# Mutational trials of a nanobody against acylphosphatase

The target is acylphosphatase, a small enzyme that hydrolyses acyl phosphates. The site comprises a helix rich in acidic residues and the neighbouring edge of a β-sheet. All structures and outcomes described here come from computation, not measurement.

Target sequence: MNTYKLIVTGRVQKVGYRRFVIEMAETLGYRGYVKNTTDGNVEVVINASYEEDLEFFISKLYDGSMFSHVEDVTCQKIDSCIFRSFEKRS

Starting nanobody: EVQLVESGGGVVQPGGSLRLSCAASGFTISDYAGYWYRQAAGIERELIASIFRSGNTAYVKSVKGRFTISRDNSENTMYLQMNSLRAEDTGLYYCATLNVSIAGSPAELHWGQGTLVTVSS

A model of the two together, with the target as the first chain:
Amino acid sequence: MNTYKLIVTGRVQKVGYRRFVIEMAETLGYRGYVKNTTDGNVEVVINASYEEDLEFFISKLYDGSMFSHVEDVTCQKIDSCIFRSFEKRS
Amino acid sequence: EVQLVESGGGVVQPGGSLRLSCAASGFTISDYAGYWYRQAAGIERELIASIFRSGNTAYVKSVKGRFTISRDNSENTMYLQMNSLRAEDTGLYYCATLNVSIAGSPAELHWGQGTLVTVSS
């Protein structure tokens, strides 16, 4: 089980994007969290055991909410932290 | 230069079939996850089919059982076979590929230009 930190850039704050991410993650069974960053981006952290689970999750991040526009997603493996649910953090 | 070029769109009757092609150049298509998205007028682009580097596939509910994503590595081409087409399948269809970098570099979708599918009687 690996932990990945994703930074989503674009028109992604104040447009329902975090709610979109929470609903998508819960529906698909991903665990982790989503939060707004102070520089106007969205941080998403997830657990994934397989590369294709990460690939699928990232592709869904580009779908977005009705008023959002994803310009870019960066991905970094970080120190392991196992989540039991998917939650919104401030 | 990396390019994806869609083809195979057209006008078809409800219940008909089309096969879309996504020809890749400048890279090997099997090194990346591949996707088909569609965009109907007035709404955001939606993911409809995925083929992962493993060869496993995934579909959204509205197309599952009717559409099949595949790739042919010898032709460096990804396909979408669309059967039992409905009016709501009308839209602009895009292929895309994703290279995931775990070293903090951007995970970027590379997009084609789109091919138009119109399902009308």

The helical part of the site spans target Glu51 to Asp63, and the sheet contributes target Tyr4 and Glu71 to Lys77. Numbering is sequential along each chain and follows no antibody scheme. Residues not marked as the target's belong to the nanobody. Each trial modifies the current lead, initially the starting design.

## Trial 1: S54D + S101D + P106A

S54D + S101D + P106A ranks lower than the current lead. Ser54 in CDR2 hydrogen-bonds to target Glu52, while in CDR3 Ser101 grazes target Cys75 and Pro106 rests on target Thr74. The variant yields no reliable complex, possibly because Asp54 replaces a hydrogen-bond donor with a charge that repels the glutamate.

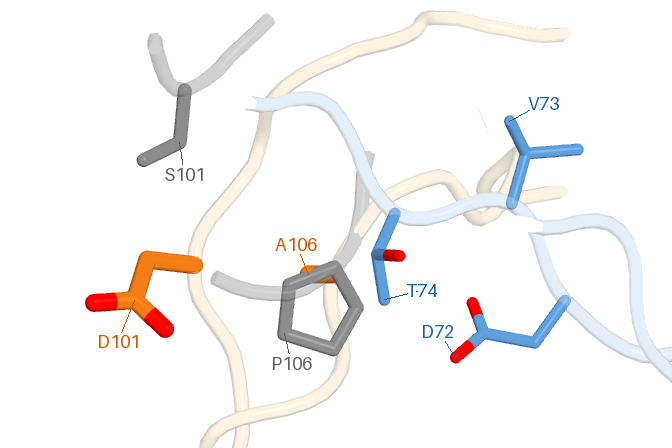
P106A and S101D overlaid on the earlier pose near target Asp72, Val73 and Thr74, with old side chains gray, new ones orange and target residues blue. Only one of the repeated predictions is pictured each time, with dashes for its possible hydrogen bonds; the text counts only contacts that most of the models share.

## Trial 2: A33N + N56W

A33N + N56W is predicted to be harmful. Ala33 in CDR1 lies against target Glu55, and Asn56 touches and hydrogen-bonds to target Glu52. Both replacements are larger and may crowd the helix, although the variant's placement is uncertain.

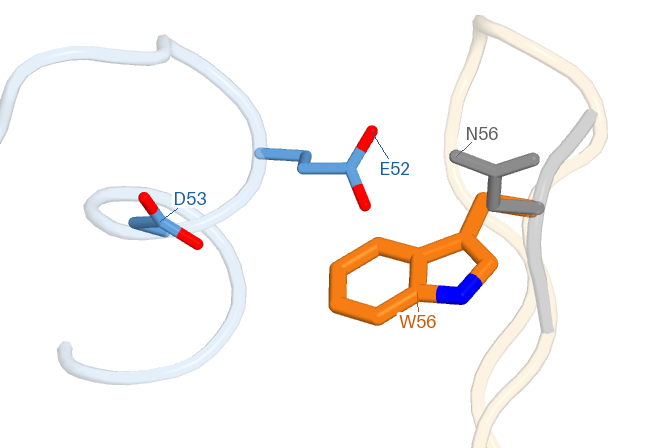
N56W overlaid on the earlier pose beside target Glu52 and Asp53.

## Trial 3: F52W + L98N + G104A

With F52W + L98N + G104A, predicted affinity falls. Phe52 covers target Glu52 and Phe56, Leu98 meets target Glu55 and Ile58, and Gly104 forms a backbone hydrogen bond with target Cys75. No dependable structure emerges; a bulkier ring, lost hydrophobic contact or a less flexible loop could each contribute.

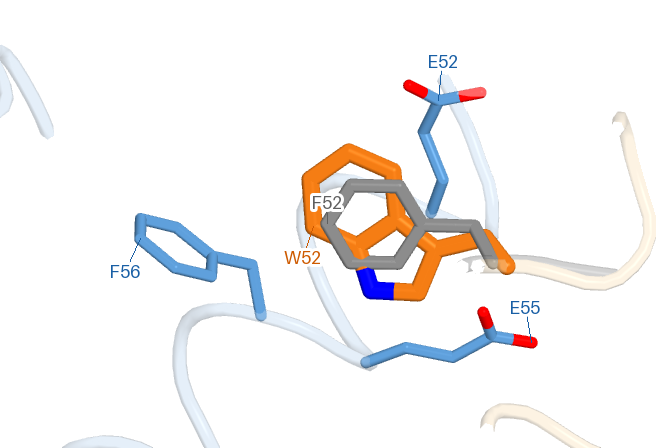
F52W overlaid on the earlier pose near target Glu52, Glu55 and Phe56.

## Trial 4: S101A + G104T + A107S

S101A + G104T + A107S underperforms in silico. Ser101 makes little contact, but Gly104 and Ala107 pair their backbones with target Cys75 and Val73, respectively. The variant has no clear binding mode, perhaps because larger side chains hinder this close approach to the strand.

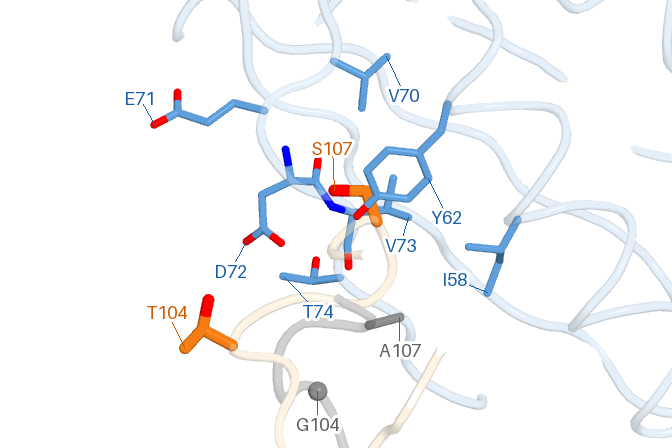
A107S and G104T overlaid on the earlier pose near target Ile58, Tyr62 and Val70 to Thr74.

## Trial 5: F52P + L98I

F52P + L98I is expected to hurt. Both original residues lie against the target helix, and their replacements cannot be placed reliably. Proline removes the aromatic ring and constrains the backbone, while isoleucine moves the side-chain branch, so either might spoil the fit.

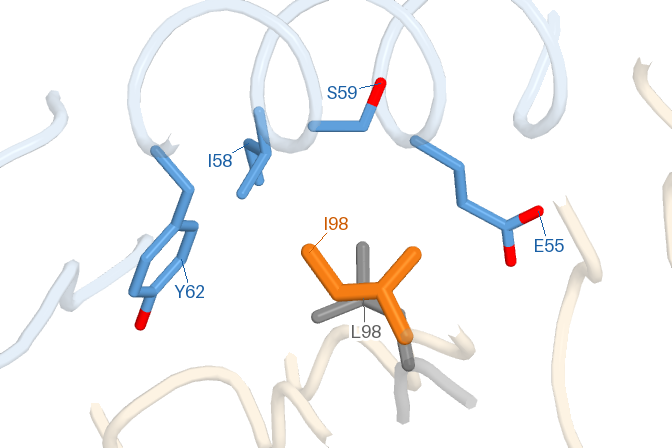
L98I with target Glu55, Ile58, Ser59 and Tyr62.

## Trial 6: R53K + G104T

The R53K + G104T variant ranks lower. Arg53 forms salt bridges with target Glu51 and Glu55, and lysine keeps the charge these require. The new contacts are unresolved, but threonine is the likelier cause, since it cannot adopt many of the conformations open to Gly104.

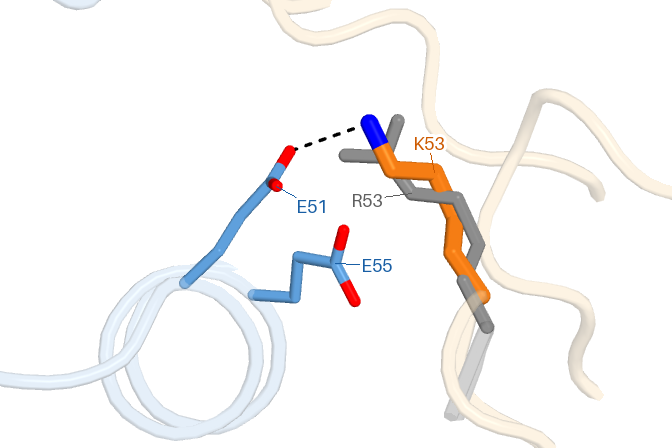
R53K with target Glu51 and Glu55.

## Trial 7: S54N + I102K

After S54N + I102K, predicted affinity falls. The current lead has hydrogen bonds from Ser54 to target Glu52 and between the backbones of Ile102 and target Lys77. No trustworthy complex is obtained; asparagine may fit the first bond poorly, or Lys102 may be repelled by the target lysine.

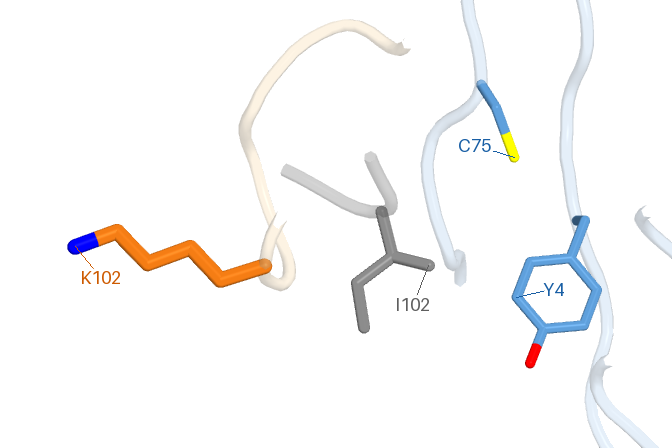
I102K overlaid on the earlier pose near target Tyr4 and Cys75.

## Trial 8: F52Y + L98W

F52Y + L98W is predicted to be harmful. It adds a hydroxyl where Phe52 meets target Glu52 and Phe56, and a large indole where Leu98 meets target Glu55 and Ile58. Overcrowding is plausible, though the modelled arrangement is too uncertain to show it.

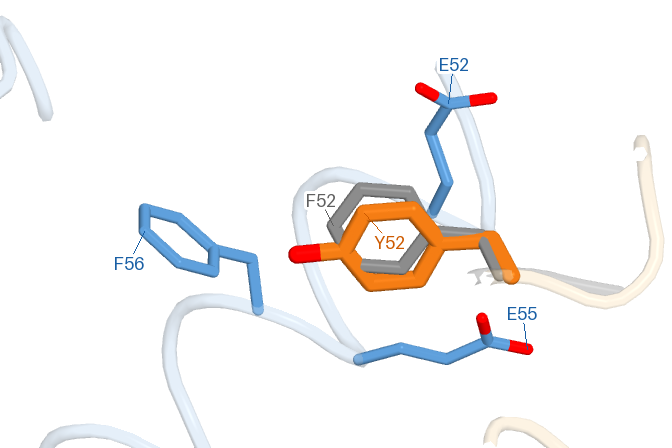
F52Y overlaid on the earlier pose near target Glu52, Glu55 and Phe56.

## Trial 9: G104T + A107T

The pair G104T + A107T underperforms in silico. Both mutations put β-branched side chains where CDR3 bonds to the backbone of target Cys75 and Val73. The variant finds no convincing orientation, consistent with a need for small residues along this strand.

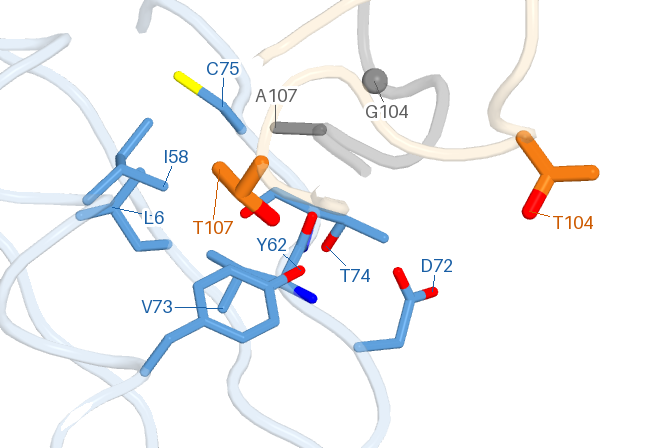
A107T and G104T overlaid on the earlier pose near target Tyr62 and Asp72 to Cys75.

## Trial 10: S54N + V100G

S54N + V100G is expected to hurt, so the starting design remains the current lead. Asparagine alters a hydrogen-bond partner of target Glu52, and glycine deletes the side chain that Val100 sets against target Ile58. Lost hydrophobic contact may matter, but no reliable structure is available to support this.

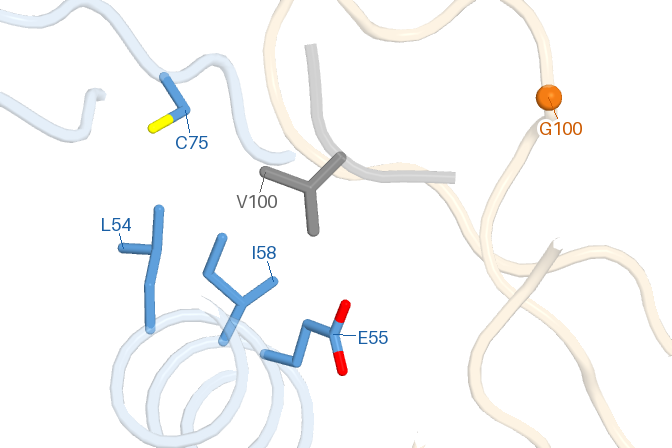
V100G overlaid on the earlier pose near target Leu54, Glu55, Ile58 and Cys75.

## Trial 11: S50N + R53K + E108I

S50N + R53K + E108I ranks higher and becomes the current lead. Glu108 sits near the like charge of target Asp72, whereas neutral Ile108 only brushes target Tyr62, Glu71 and Asp72. Relief of repulsion is therefore a likely explanation, though it is not isolated here. Lys53 retains the salt bridges to target Glu51 and Glu55, and Asn50, like serine, hardly reaches target Phe56.

Elsewhere, Leu98 gains contact with target Ser59, and Leu109 gains a backbone hydrogen bond to target Tyr62. In exchange, Ala33 loses contact with target Glu55, Tyr35 loses its hydrogen bond to that residue's backbone, and Phe52 no longer rests on target Phe56.

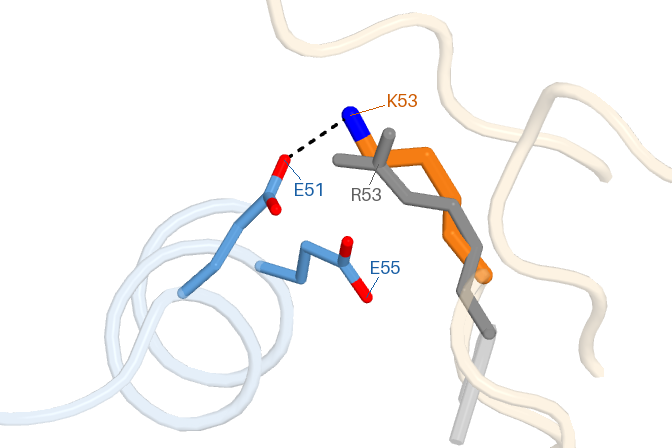
R53K with target Glu51 and Glu55.

## Trial 12: K53R + N99R

With K53R + N99R, predicted affinity falls sharply. Lys53 pairs with target Glu51 and Glu55, while Asn99 has no consistent target contact. The variant cannot be positioned with confidence. Because Arg53 makes the same salt bridges in the starting design, the contacts do not explain so large a drop.

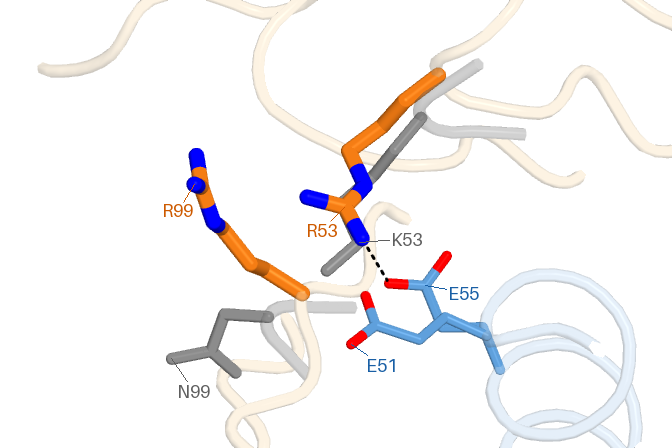
K53R and N99R with target Glu51 and Glu55.

## Trial 13: K53R + A107N

K53R + A107N ranks far lower. In the current lead, Ala107 makes backbone hydrogen bonds to target Tyr62 and Val73, between helix and strand. Asparagine may be too large there, but the new geometry is undetermined, and the return to Arg53 could also contribute.

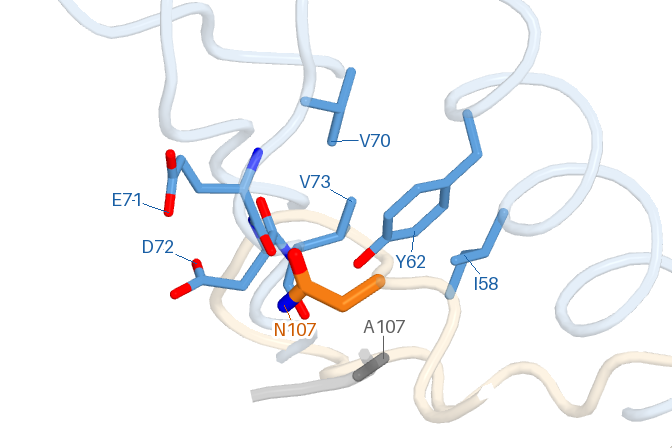
A107N overlaid on the earlier pose near target Ile58, Tyr62 and Val70 to Val73.

## Trial 14: S101A + A107T

S101A + A107T is predicted to be very harmful. Ser101 only skims target Cys75, so disturbance of the bonds from Ala107 to target Tyr62 and Val73 seems the likelier cause. As with the earlier enlargements at position 107, no credible complex results.

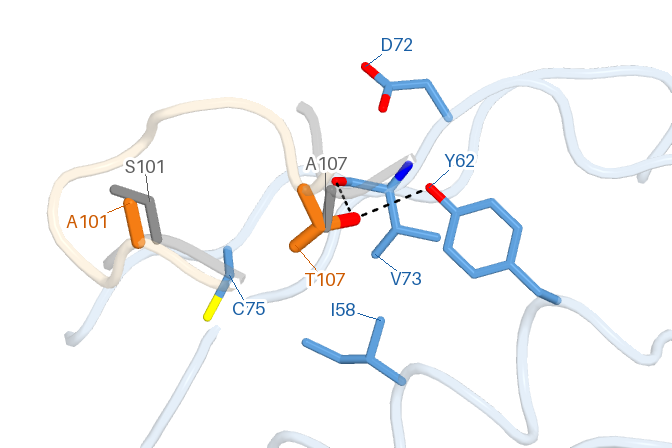
A107T and S101A with target Ile58, Tyr62, Asp72, Val73 and Cys75.

## Trial 15: N50S + A103D

With N50S + A103D, predicted affinity rises sharply, and the variant becomes the current lead. Ala103 scarcely meets target Cys75, whereas Asp103 forms a backbone-to-backbone hydrogen bond with it. Since this bond does not use the carboxylate, aspartate may act by favoring a loop shape that pairs with the strand.

The restored Ser50 still only grazes target Phe56, yet the interactions lost in trial 11 return: Ala33 and Tyr35 with target Glu55, and Phe52 with target Phe56. Leu98 gives up contact with target Ser59, as does Val100 with target Leu54. The smaller serine may let the helix seat better, although the two mutations' contributions cannot be separated.

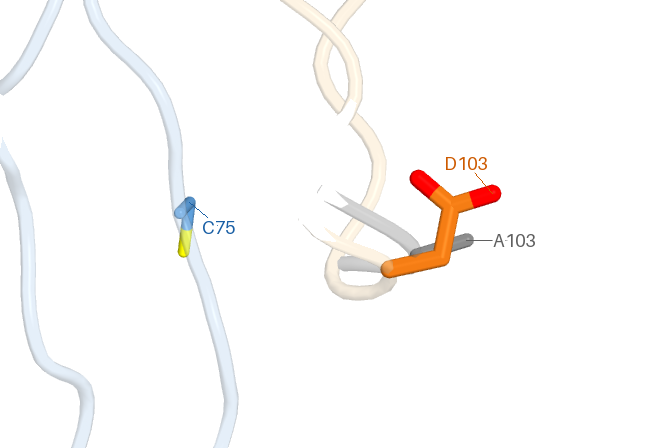
A103D with target Cys75.

## Trial 16: F52N + L98H

F52N + L98H underperforms by a wide margin in silico. Phe52 spans target Glu52, Glu55 and Phe56, and Leu98 lies on target Ile58. The variant lacks a well-defined binding mode, and its polar side chains probably cover these surfaces poorly.

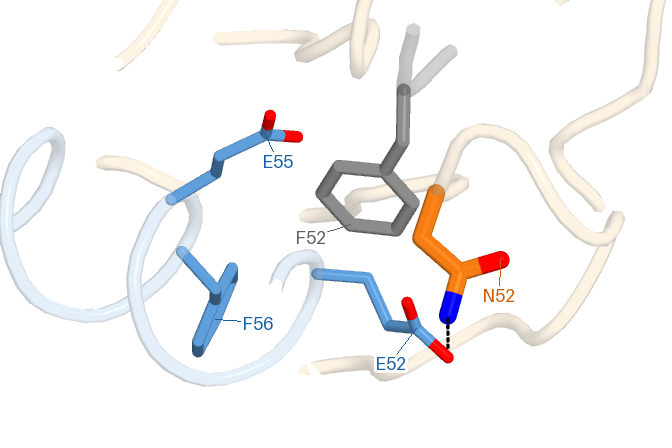
F52N with target Glu52, Glu55 and Phe56.

## Trial 17: I102L + L109V

I102L + L109V ranks far lower. Leu102 keeps the contact with target Tyr4, and Val109 still touches target Tyr62 but loses the backbone hydrogen bond to it.

Along the helix, Phe52 loses contact with target Glu55, and Asn56 no longer rests against target Glu52. Lys53 trades its backbone hydrogen bond to target Glu55 for a salt bridge, Leu98 gains contact with that glutamate, and Tyr37 bonds to the backbone of target Ser59. These conservative mutations appear to shift the whole interface, though the mixed changes do not fully explain the size of the drop.

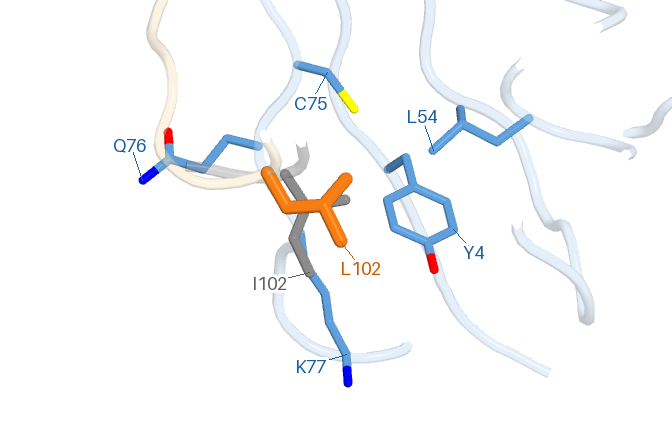
I102L with target Tyr4, Leu54 and Cys75 to Lys77.

## Overall result

The best design is that of trial 15. It carries R53K + A103D + E108I relative to the start, ranks far higher and has a confidently predicted interface.

Final sequence: EVQLVESGGGVVQPGGSLRLSCAASGFTISDYAGYWYRQAAGIERELIASIFKSGNTAYVKSVKGRFTISRDNSENTMYLQMNSLRAEDTGLYYCATLNVSIDGSPAILHWGQGTLVTVSS

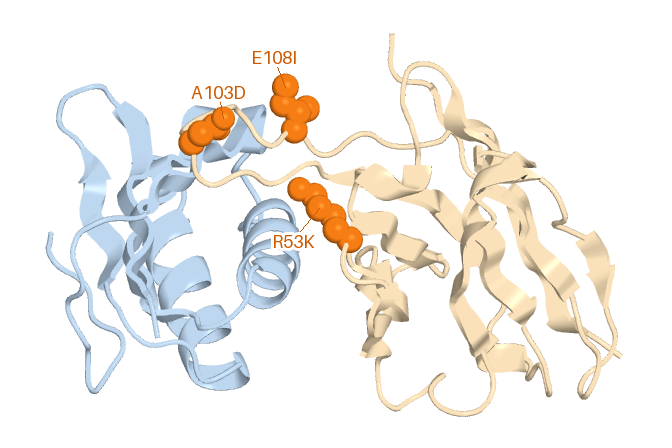
The final complex, with the target pale blue, the nanobody pale orange and side chains that differ from the start as orange spheres.

## What the target wants from a binder

On the helix, the predictions favor a positive Lys53 near target Glu51 and Glu55, with neutral hydrogen-bond donors alongside: Ser54 and Asn56 for target Glu52, and Tyr35 for the backbone of target Glu55. Nonpolar contact comes from Ala33 on target Glu55, Leu47 and Phe52 on target Phe56, Leu98 and Val100 on target Ile58, and Leu109 on target Tyr62.

Along the sheet, they favor backbone pairing, with Asp103 and a flexible Gly104 at target Cys75 and a small Ala107 at target Val73. Ile102 covers target Tyr4, and an uncharged residue at position 108 appears to suit the vicinity of target Asp72.

Because every trial combines mutations, single-position preferences remain inferences. The predictions argue against acidic residues facing target carboxylates, larger side chains at positions 104 and 107, and changes to the size, shape or polarity of the hydrophobic residues at positions 52, 98, 100, 102 and 109.